Scientist: The target is a CYTH domain-containing protein: MPSNVEIKARVSDPVLLAQRVAELSQSEGTIIRQRDTFFNCSQGRLKLRDFMNGSGQLIFYKRPDSDGPKLSQYSISPTSDPPSLQVVLADALGVKGQVQKVRQLFLIGQTRVHLDTVEGLGHYMELEVVMRPEQSVEEGQQIAVNLMQQLGVSEENLVTGAYMDLILKGPAPAVPL

The starting design is a 75-residue minibinder: GDRRLSEEEFEEFLRENGLEADYDDDDFDEEDLENYTYEEIPLSQLQRAAAALKAAGGKIPLVVRFGNIRIRRRQ

The predicted pose of the binder on its target:
């Protein structure tokens, strides 16, 4: 079955990282702009992905339940007017949160490299090693670690979690109740 | 061949191995929208992913992704 090995890190020097990634990939990368608005929804996760170019996608995915078959199956409806759709859905449902980012995408061998500027949060990077069927997860980890070293990404900057979760925590650490 | 897990077996497997699955990764990209279920993951492949995640020891917060399912060490 197809799989990826992934890591995420904070980035302190995004200009230097972009230069190193561009050199290793021999490319300038692809710029992707997107604003994800998440709405309150009792049946699952509902978000509007605005590509900031007059197009977007309304995306719904069901949360798993204990007896339901199937994890996260996505339903996607394109829209040609994301700002108007956002207003309608915000009024109808309320907004859970929003993540706006500029992503620069590169390919280095079998690894996808994402350089993200996340509004209100800062600079992040992701490595996604696209695994070949014969490769072990340990091989994928080694590919990721070797690339981290070449890019100057230190282990202390490695993080987990979605950007929306990181935004909700803010500058102060969460305190358990 | 290889055995597949039910939902209950998959969740139990994750708990027993100190792992969690992220089905609600709210920042995933469009290429992450391949619709797989946990029933499509061969048990042997899942066991190797679990072993690698445990061996990483939390020092590297590694994620193994199968379609739209992300598996990582539980914090």
């Amino acid at each position: 079955m197809p799989s990826n090995v992934e890591i995420k890190a904070r980035v302190s020097d995004p200009v230097l990282l972009a230069q190193r990634v561009a050199e290793l990939s021999q490319s300038e990368g692809t710029i992707i702009r997107q604003r994800d608005t998440f709405f309150n929804c009792s049946q699952g996760r509902l978000k509007l992905r605005d590509f900031m170019n007059g197009s977007g996608q309304l995306i719904f995915y069901k949360r798993p339940d204990s007896d339901g078959p199937k994890l996260s199956q996505y339903s996607i409806s394109p829209t040609s007017d994301p700002p108007s759709l956002q207003v309608v859905l915000a009024d109808a449902l309320g907004v859970k949160g929003q993540v706006q980012k500029v992503r620069q995408l590169f390919l280095i061998g079998q690894t996808r490299v994402h350089l993200d500027t996340v509004e209100g949060l800062g600079h992040y990077m992701e490595l996604e090693v696209v695994m070949r069927p014969e490769q072990s997860v340990e091989e994928g980890q080694q590919i990721a670690v070797n690339l981290m070293q070449q890019l100057g990404v230190s282990e202390e900057n490695l993080v987990t979690g979605a950007y929306m979760d990181l935004i909700l925590k803010g500058p102060a650490p969460a305190v358990p109740l | 061949g290889d055995r597949r897990l039910s939902e209950e077996e998959f969740e139990e497997f994750l708990r027993e191995n100190g792992l969690e699955a992220d089905y609600d990764d709210d920042d995933f990209d469009e290429e992450d929208l391949e619709n797989y279920t946990y029933e499509e993951i061969p048990l042997s492949q899942l066991q190797r992913a679990a072993a690698a995640l445990k061996a990483a020891g939390g020092k590297i917060p590694l994620v193994v992704r199968f379609g739209n399912i992300r598996i990582r060490r539980r914090q």

Where do they meet?

Colleague: An acidic binder loop lies among the target's Lys8, Arg45, Arg103 and Arg112. A binder strand pairs with target Asn4 and Glu6, and the binder's second helix meets target Val137. All structures and outcomes here come from computation, not measurement. Each trial is compared with the best design so far, the reference.

Scientist: What happens with Gln45Trp, Pro61Leu and Ile69Met?

Colleague: Predicted affinity falls sharply. In the second helix, Trp45 reaches target Ser3 but loses glutamine's hydrogen bond to the target's Met1 backbone. Loop residue Leu61 gives up proline's packing against target Leu158 and Thr160, while Met69, in a strand, only grazes target Leu71. The starting design remains the reference.

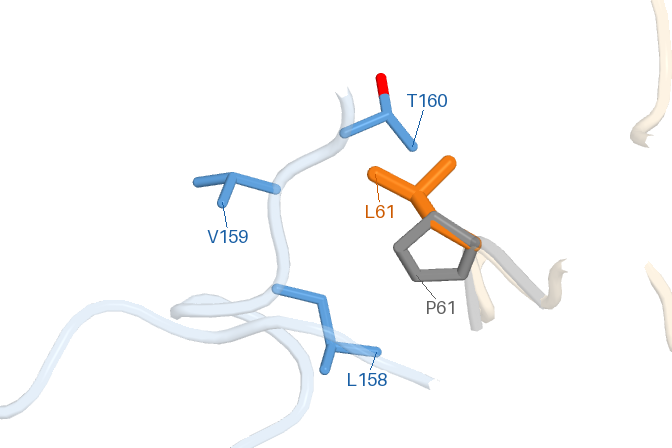
Pro61Leu beside target Leu158 and Thr160, with the old side chain gray, the new orange and target residues blue. Dashes in these pictures mark polar contacts in a single prediction; the text goes by what most predictions agree on, which may be fewer bonds.

Scientist: And Arg48Glu, Ala52Val and Lys59Arg?

Colleague: These are predicted to improve binding, giving a new reference. In the second helix, Arg48 has no steady partner, whereas Glu48 lies against target Ser136 and Val137 and hydrogen-bonds to the latter's backbone. A carboxylate plausibly suits the exposed amides where a target helix begins. The larger Val52 extends alanine's packing to target Gln141, and Arg59 keeps the loop's salt bridge to target Glu155.

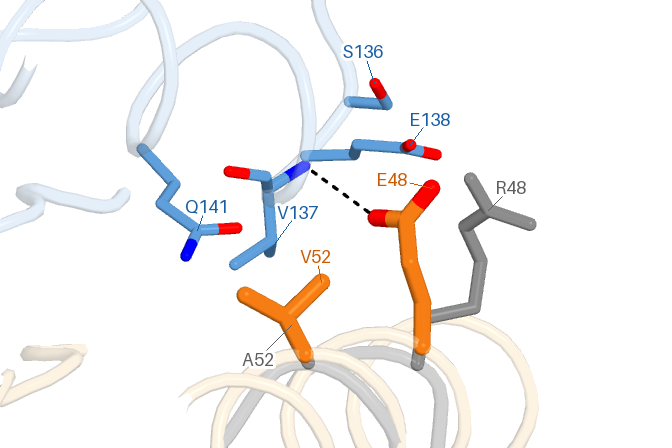
Ala52Val and Arg48Glu with target Ser136, Val137, Glu138 and Gln141.

Scientist: What about Tyr23Asp, Glu40Asp and Gln45Lys?

Colleague: Predicted affinity rises, so all three carry forward. Loop position 23 exchanges contact with target Pro64 for salt bridges to target Arg45 and Arg63, which may outweigh repulsion from target Asp165. The shorter Asp40 mostly withdraws from target Met1, and Lys45 moves its hydrogen bond from there to the target's Gln135 backbone.

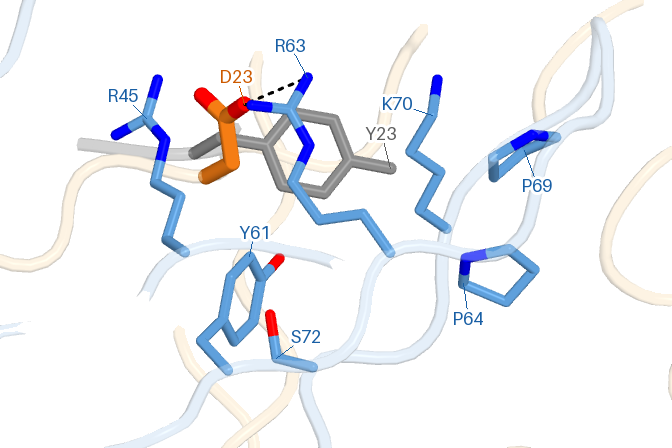
Tyr23Asp near target Arg45, Arg63 and Pro64.

Scientist: How do Asp23Val and Arg70Glu fare?

Colleague: Predicted binding is about the same, and the reference stands. Val23 trades salt bridges for packing against target Tyr61, Leu71 and Tyr74, while binder Asp22 takes over pairing with target Arg63, perhaps compensating. Strand position 70 goes from attracting target Glu6 to facing it with like charge, so that salt bridge seems dispensable.

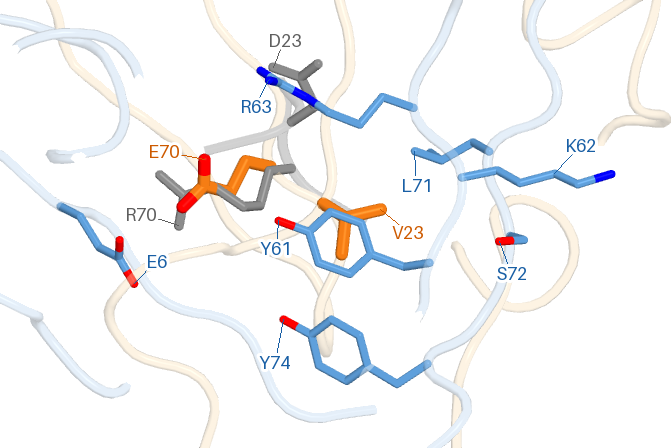
Asp23Val and Arg70Glu with target Glu6, Tyr61, Arg63, Leu71 and Tyr74.

Scientist: Then Phe28Leu, Asn35Gln and Val63Arg?

Colleague: Predicted affinity holds level, so none is kept. In the loop, Leu28 still touches target Ile59 and Tyr74 but loses target Tyr61, and Gln35 drops asparagine's hydrogen bond to the Tyr74 backbone. Arg63 preserves the binder's strand pairing and forms a salt bridge with target Glu6, as binder Arg70 loses its own. Gains and losses may cancel.

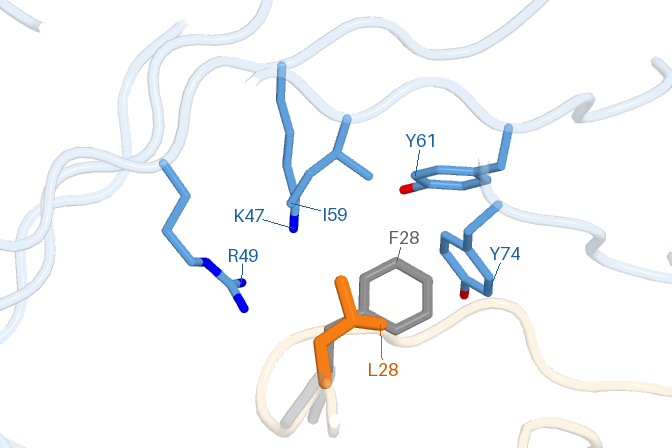
Phe28Leu among target Ile59, Tyr61 and Tyr74.

Scientist: What follows from Tyr36Lys, Arg65Tyr and Arg70Pro?

Colleague: This variant is predicted to bind worse and is set aside. Loop residue Lys36 retains target Met1 but loses Pro2. Tyr65 keeps the strand's backbone bond to target Asn4, but cannot replace arginine's salt bridges to target Glu6 and Glu128. Pro70 also abandons Glu6, so leaving that acid unpaired may be costly.

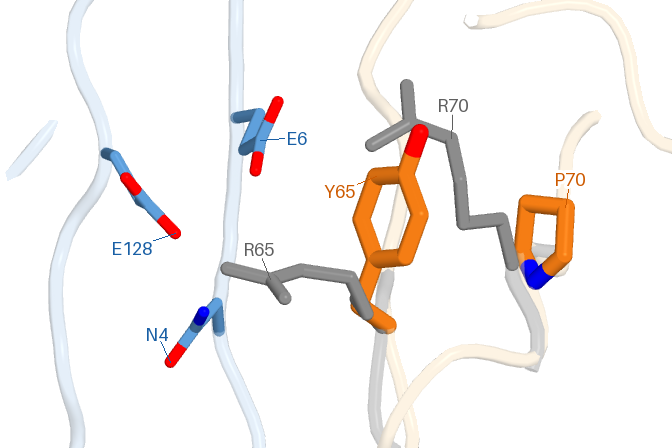
Arg65Tyr and Arg70Pro opposite target Asn4, Glu6 and Glu128.

Scientist: And Leu33His with Ile60Leu?

Colleague: The pair is predicted to bind better and becomes the reference. Both sit in loops. His33 keeps a backbone hydrogen bond to target Tyr74 while its packing shifts to target Ile76. Leu60 moves from target Glu155 and Leu158 to Met148, whose nonpolar side chain may fit leucine's branching better. Either mutation could be responsible.

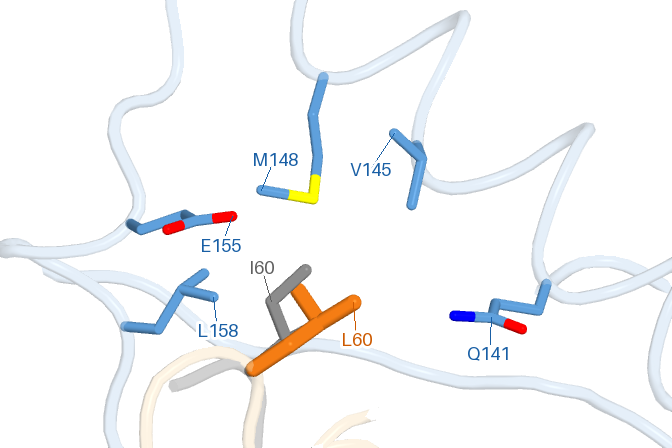
Ile60Leu near target Met148, Glu155 and Leu158.

Scientist: What do Asp23Tyr, Glu48Arg and Arg59Lys do?

Colleague: Together they are predicted to impair binding, leaving the reference unchanged. Tyr23 swaps the salt bridge with target Arg63 for packing and backbone hydrogen bonds along target Lys70 to Ser72. Arg48 pairs with target Glu138 but surrenders the Val137 backbone bond. Position 59 makes only faint contact either way, so I suspect the other two.

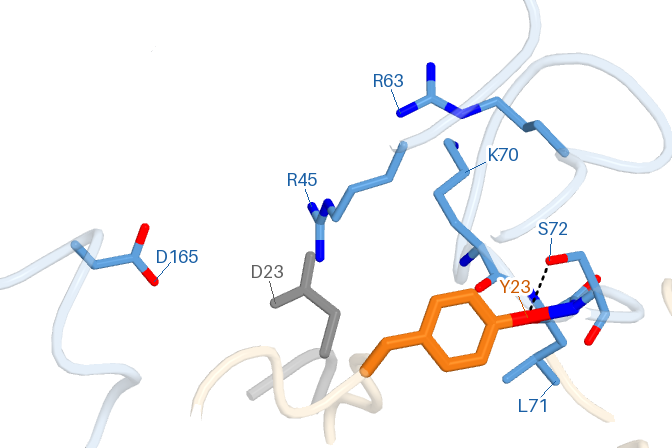
Asp23Tyr with target Arg63, Lys70, Leu71 and Ser72.

Scientist: How about Glu11His, His33Phe and Ala49Asp?

Colleague: Predicted affinity drops steeply, and they are discarded. In the first helix, His11 loses glutamate's contact with target Gly68 and Pro69. Phe33 touches target Tyr74 but loses the backbone bond to it. Asp49 puts a charge against the target's nonpolar Val137, and binder Glu48 loses its hold there, possibly displaced by its new acidic neighbor.

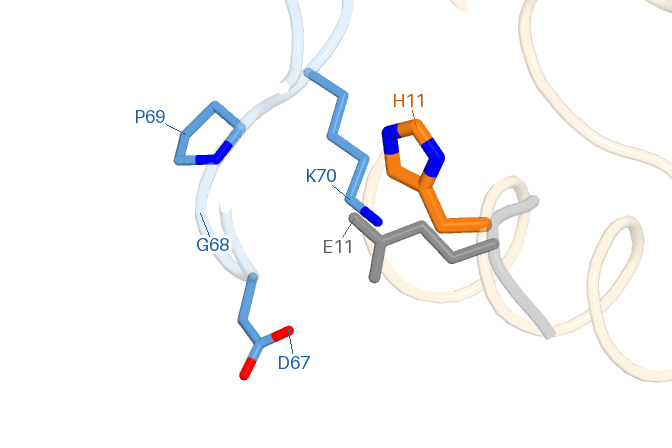
Glu11His beside target Gly68 and Pro69.

Scientist: And Asp26Asn, Glu31Arg and Ile41Ala?

Colleague: These loop mutations are predicted to impair binding and are not kept. Asp26 forms a salt bridge with target Lys8 and hydrogen bonds with target Lys101 and Tyr163; neutral Asn26 merely rests against Tyr163. Arg31 brings like charge near target Arg112, which glutamate only brushes. Ala41 appears too short to replace isoleucine against target Met1.

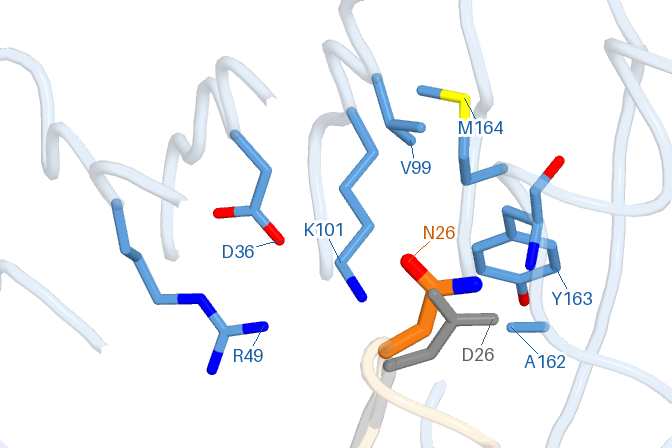
Asp26Asn near target Lys101, Ala162 and Tyr163.

Scientist: What of Glu11Arg, Glu31Gly and Glu34Lys?

Colleague: There is no clear change in predicted binding, so the reference stays. Arg11 remains against target Pro69 and hydrogen-bonds to its backbone. Gly31 gives up only a marginal contact. Loop position 34 bonds to target Tyr74 through its own backbone, which probably explains why it tolerates charge reversal.

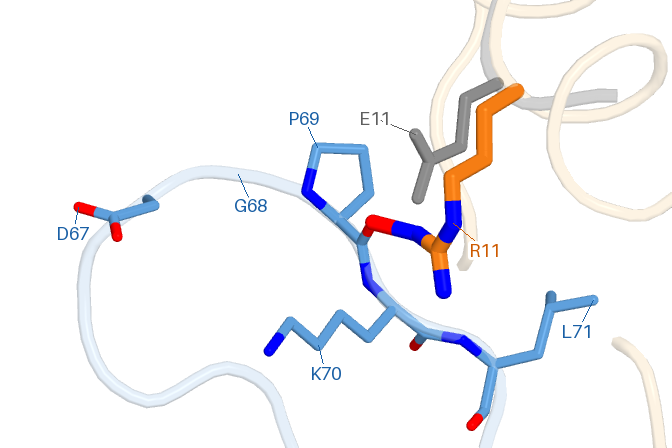
Glu11Arg beside target Gly68 and Pro69.

Scientist: Then Glu48Lys and Val52Tyr?

Colleague: The pair is predicted to bind far worse and is dropped. Lys48 loses glutamate's contacts with target Ser136 and Val137, and binder Lys45 loses its bond to target Gln135. Tyr52 keeps valine's partners and adds a hydrogen bond to target Gln141, though its bulk might shift the helix. As with arginine, a positive residue at 48 seems a poor match.

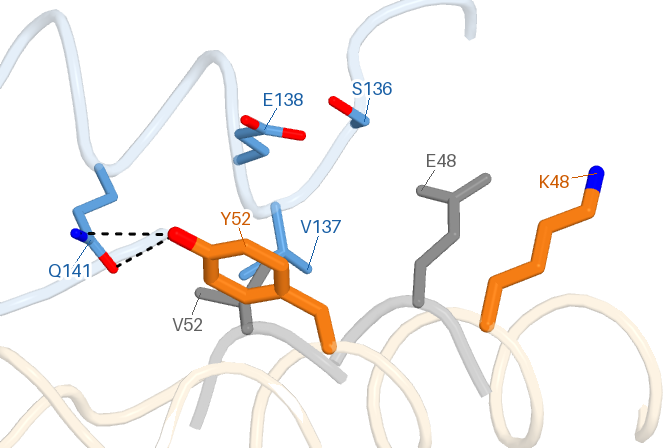
Val52Tyr and Glu48Lys with target Ser136, Val137, Glu138 and Gln141.

Scientist: And Glu34Lys with Val63Ile?

Colleague: Predicted affinity is essentially unchanged, as is the reference. Both positions keep their backbone bonds, to target Tyr74 and Glu6 respectively. Ile63 adds side-chain contact with Glu6, to no evident benefit.

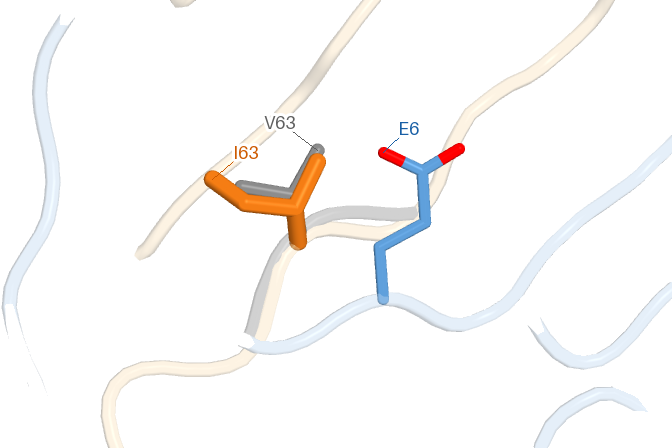
Val63Ile next to target Glu6.

Scientist: What happens with Tyr36Asn, Pro61Glu and Arg65Tyr?

Colleague: Predicted binding is much worse, and they are rejected. The variant has no reliably modelled placement, so its contacts are unknown. In the reference, Tyr36 covers target Met1 and Pro2, Pro61 meets target Leu158 and Thr160, and Arg65 pairs with target Glu6. Disturbing these together may be too much.

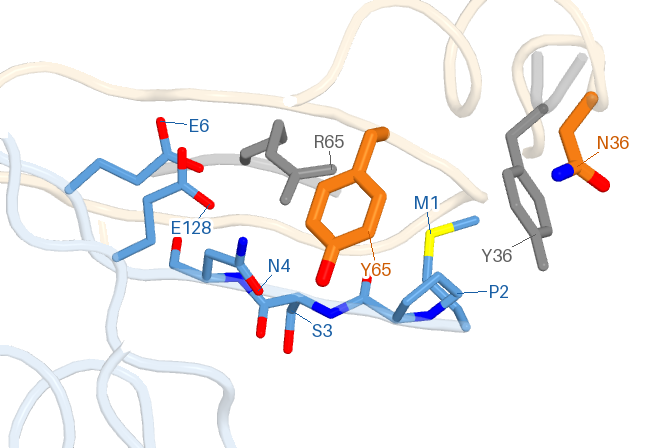
Arg65Tyr and Tyr36Asn, laid onto the earlier design's pose, near target Met1, Pro2, Asn4 and Glu6.

Scientist: And Asp23Trp with Phe66Ile?

Colleague: Predicted affinity falls, and neither is kept. Like tyrosine, Trp23 lies along target Lys70 to Ser72 and forfeits the Arg63 salt bridge. Binder Asp24 also loses its pairing with target Lys8. In the strand, the smaller Ile66 keeps target Met1 but loses Ser3.

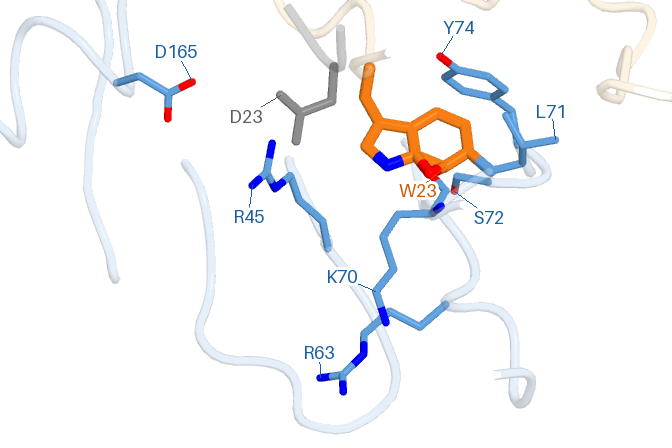
Asp23Trp with target Arg63, Lys70, Leu71 and Ser72.

Scientist: Which design is best overall?

Colleague: The reference carrying Tyr23Asp, Leu33His, Glu40Asp, Gln45Lys, Arg48Glu, Ala52Val, Lys59Arg and Ile60Leu. It has a confidently modelled interface and is predicted to bind far better than the start: GDRRLSEEEFEEFLRENGLEADDDDDDFDEEDHENYTYEDIPLSKLQEAAAVLKAAGGRLPLVVRFGNIRIRRRQ

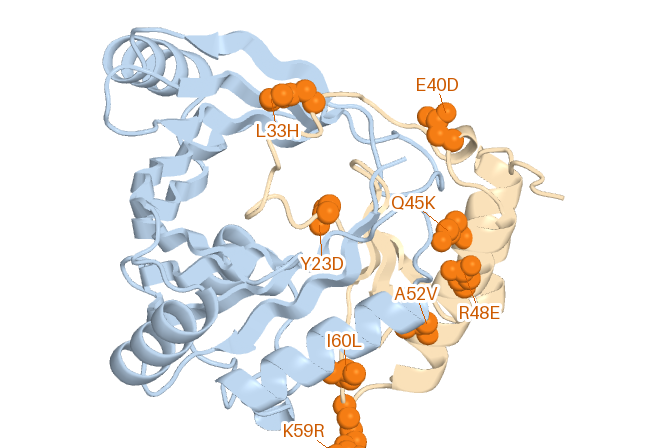
The final complex, target pale blue and binder pale orange, with side chains that differ from the start as orange spheres.

Scientist: So what does this target want?

Colleague: Mutations come in groups, so individual preferences are inferences. The predictions favor an acidic binder loop, including Asp23 and Asp26, against the target's lysines and arginines. They favor Glu48 and a compact Val52 by target Val137, Leu60 against target Met148, and Pro61 against target Leu158. The binder strand should pair with target Asn4 and Glu6, with Arg65 supplying positive charge, while Tyr36, Ile41 and Phe66 cover target Met1. Binder positions 34 and 63, which bond through their backbones, look tolerant. The predictions argue against large aromatics at 23, positive charge at 48, an acid at 49, and replacing Pro61 or Arg65.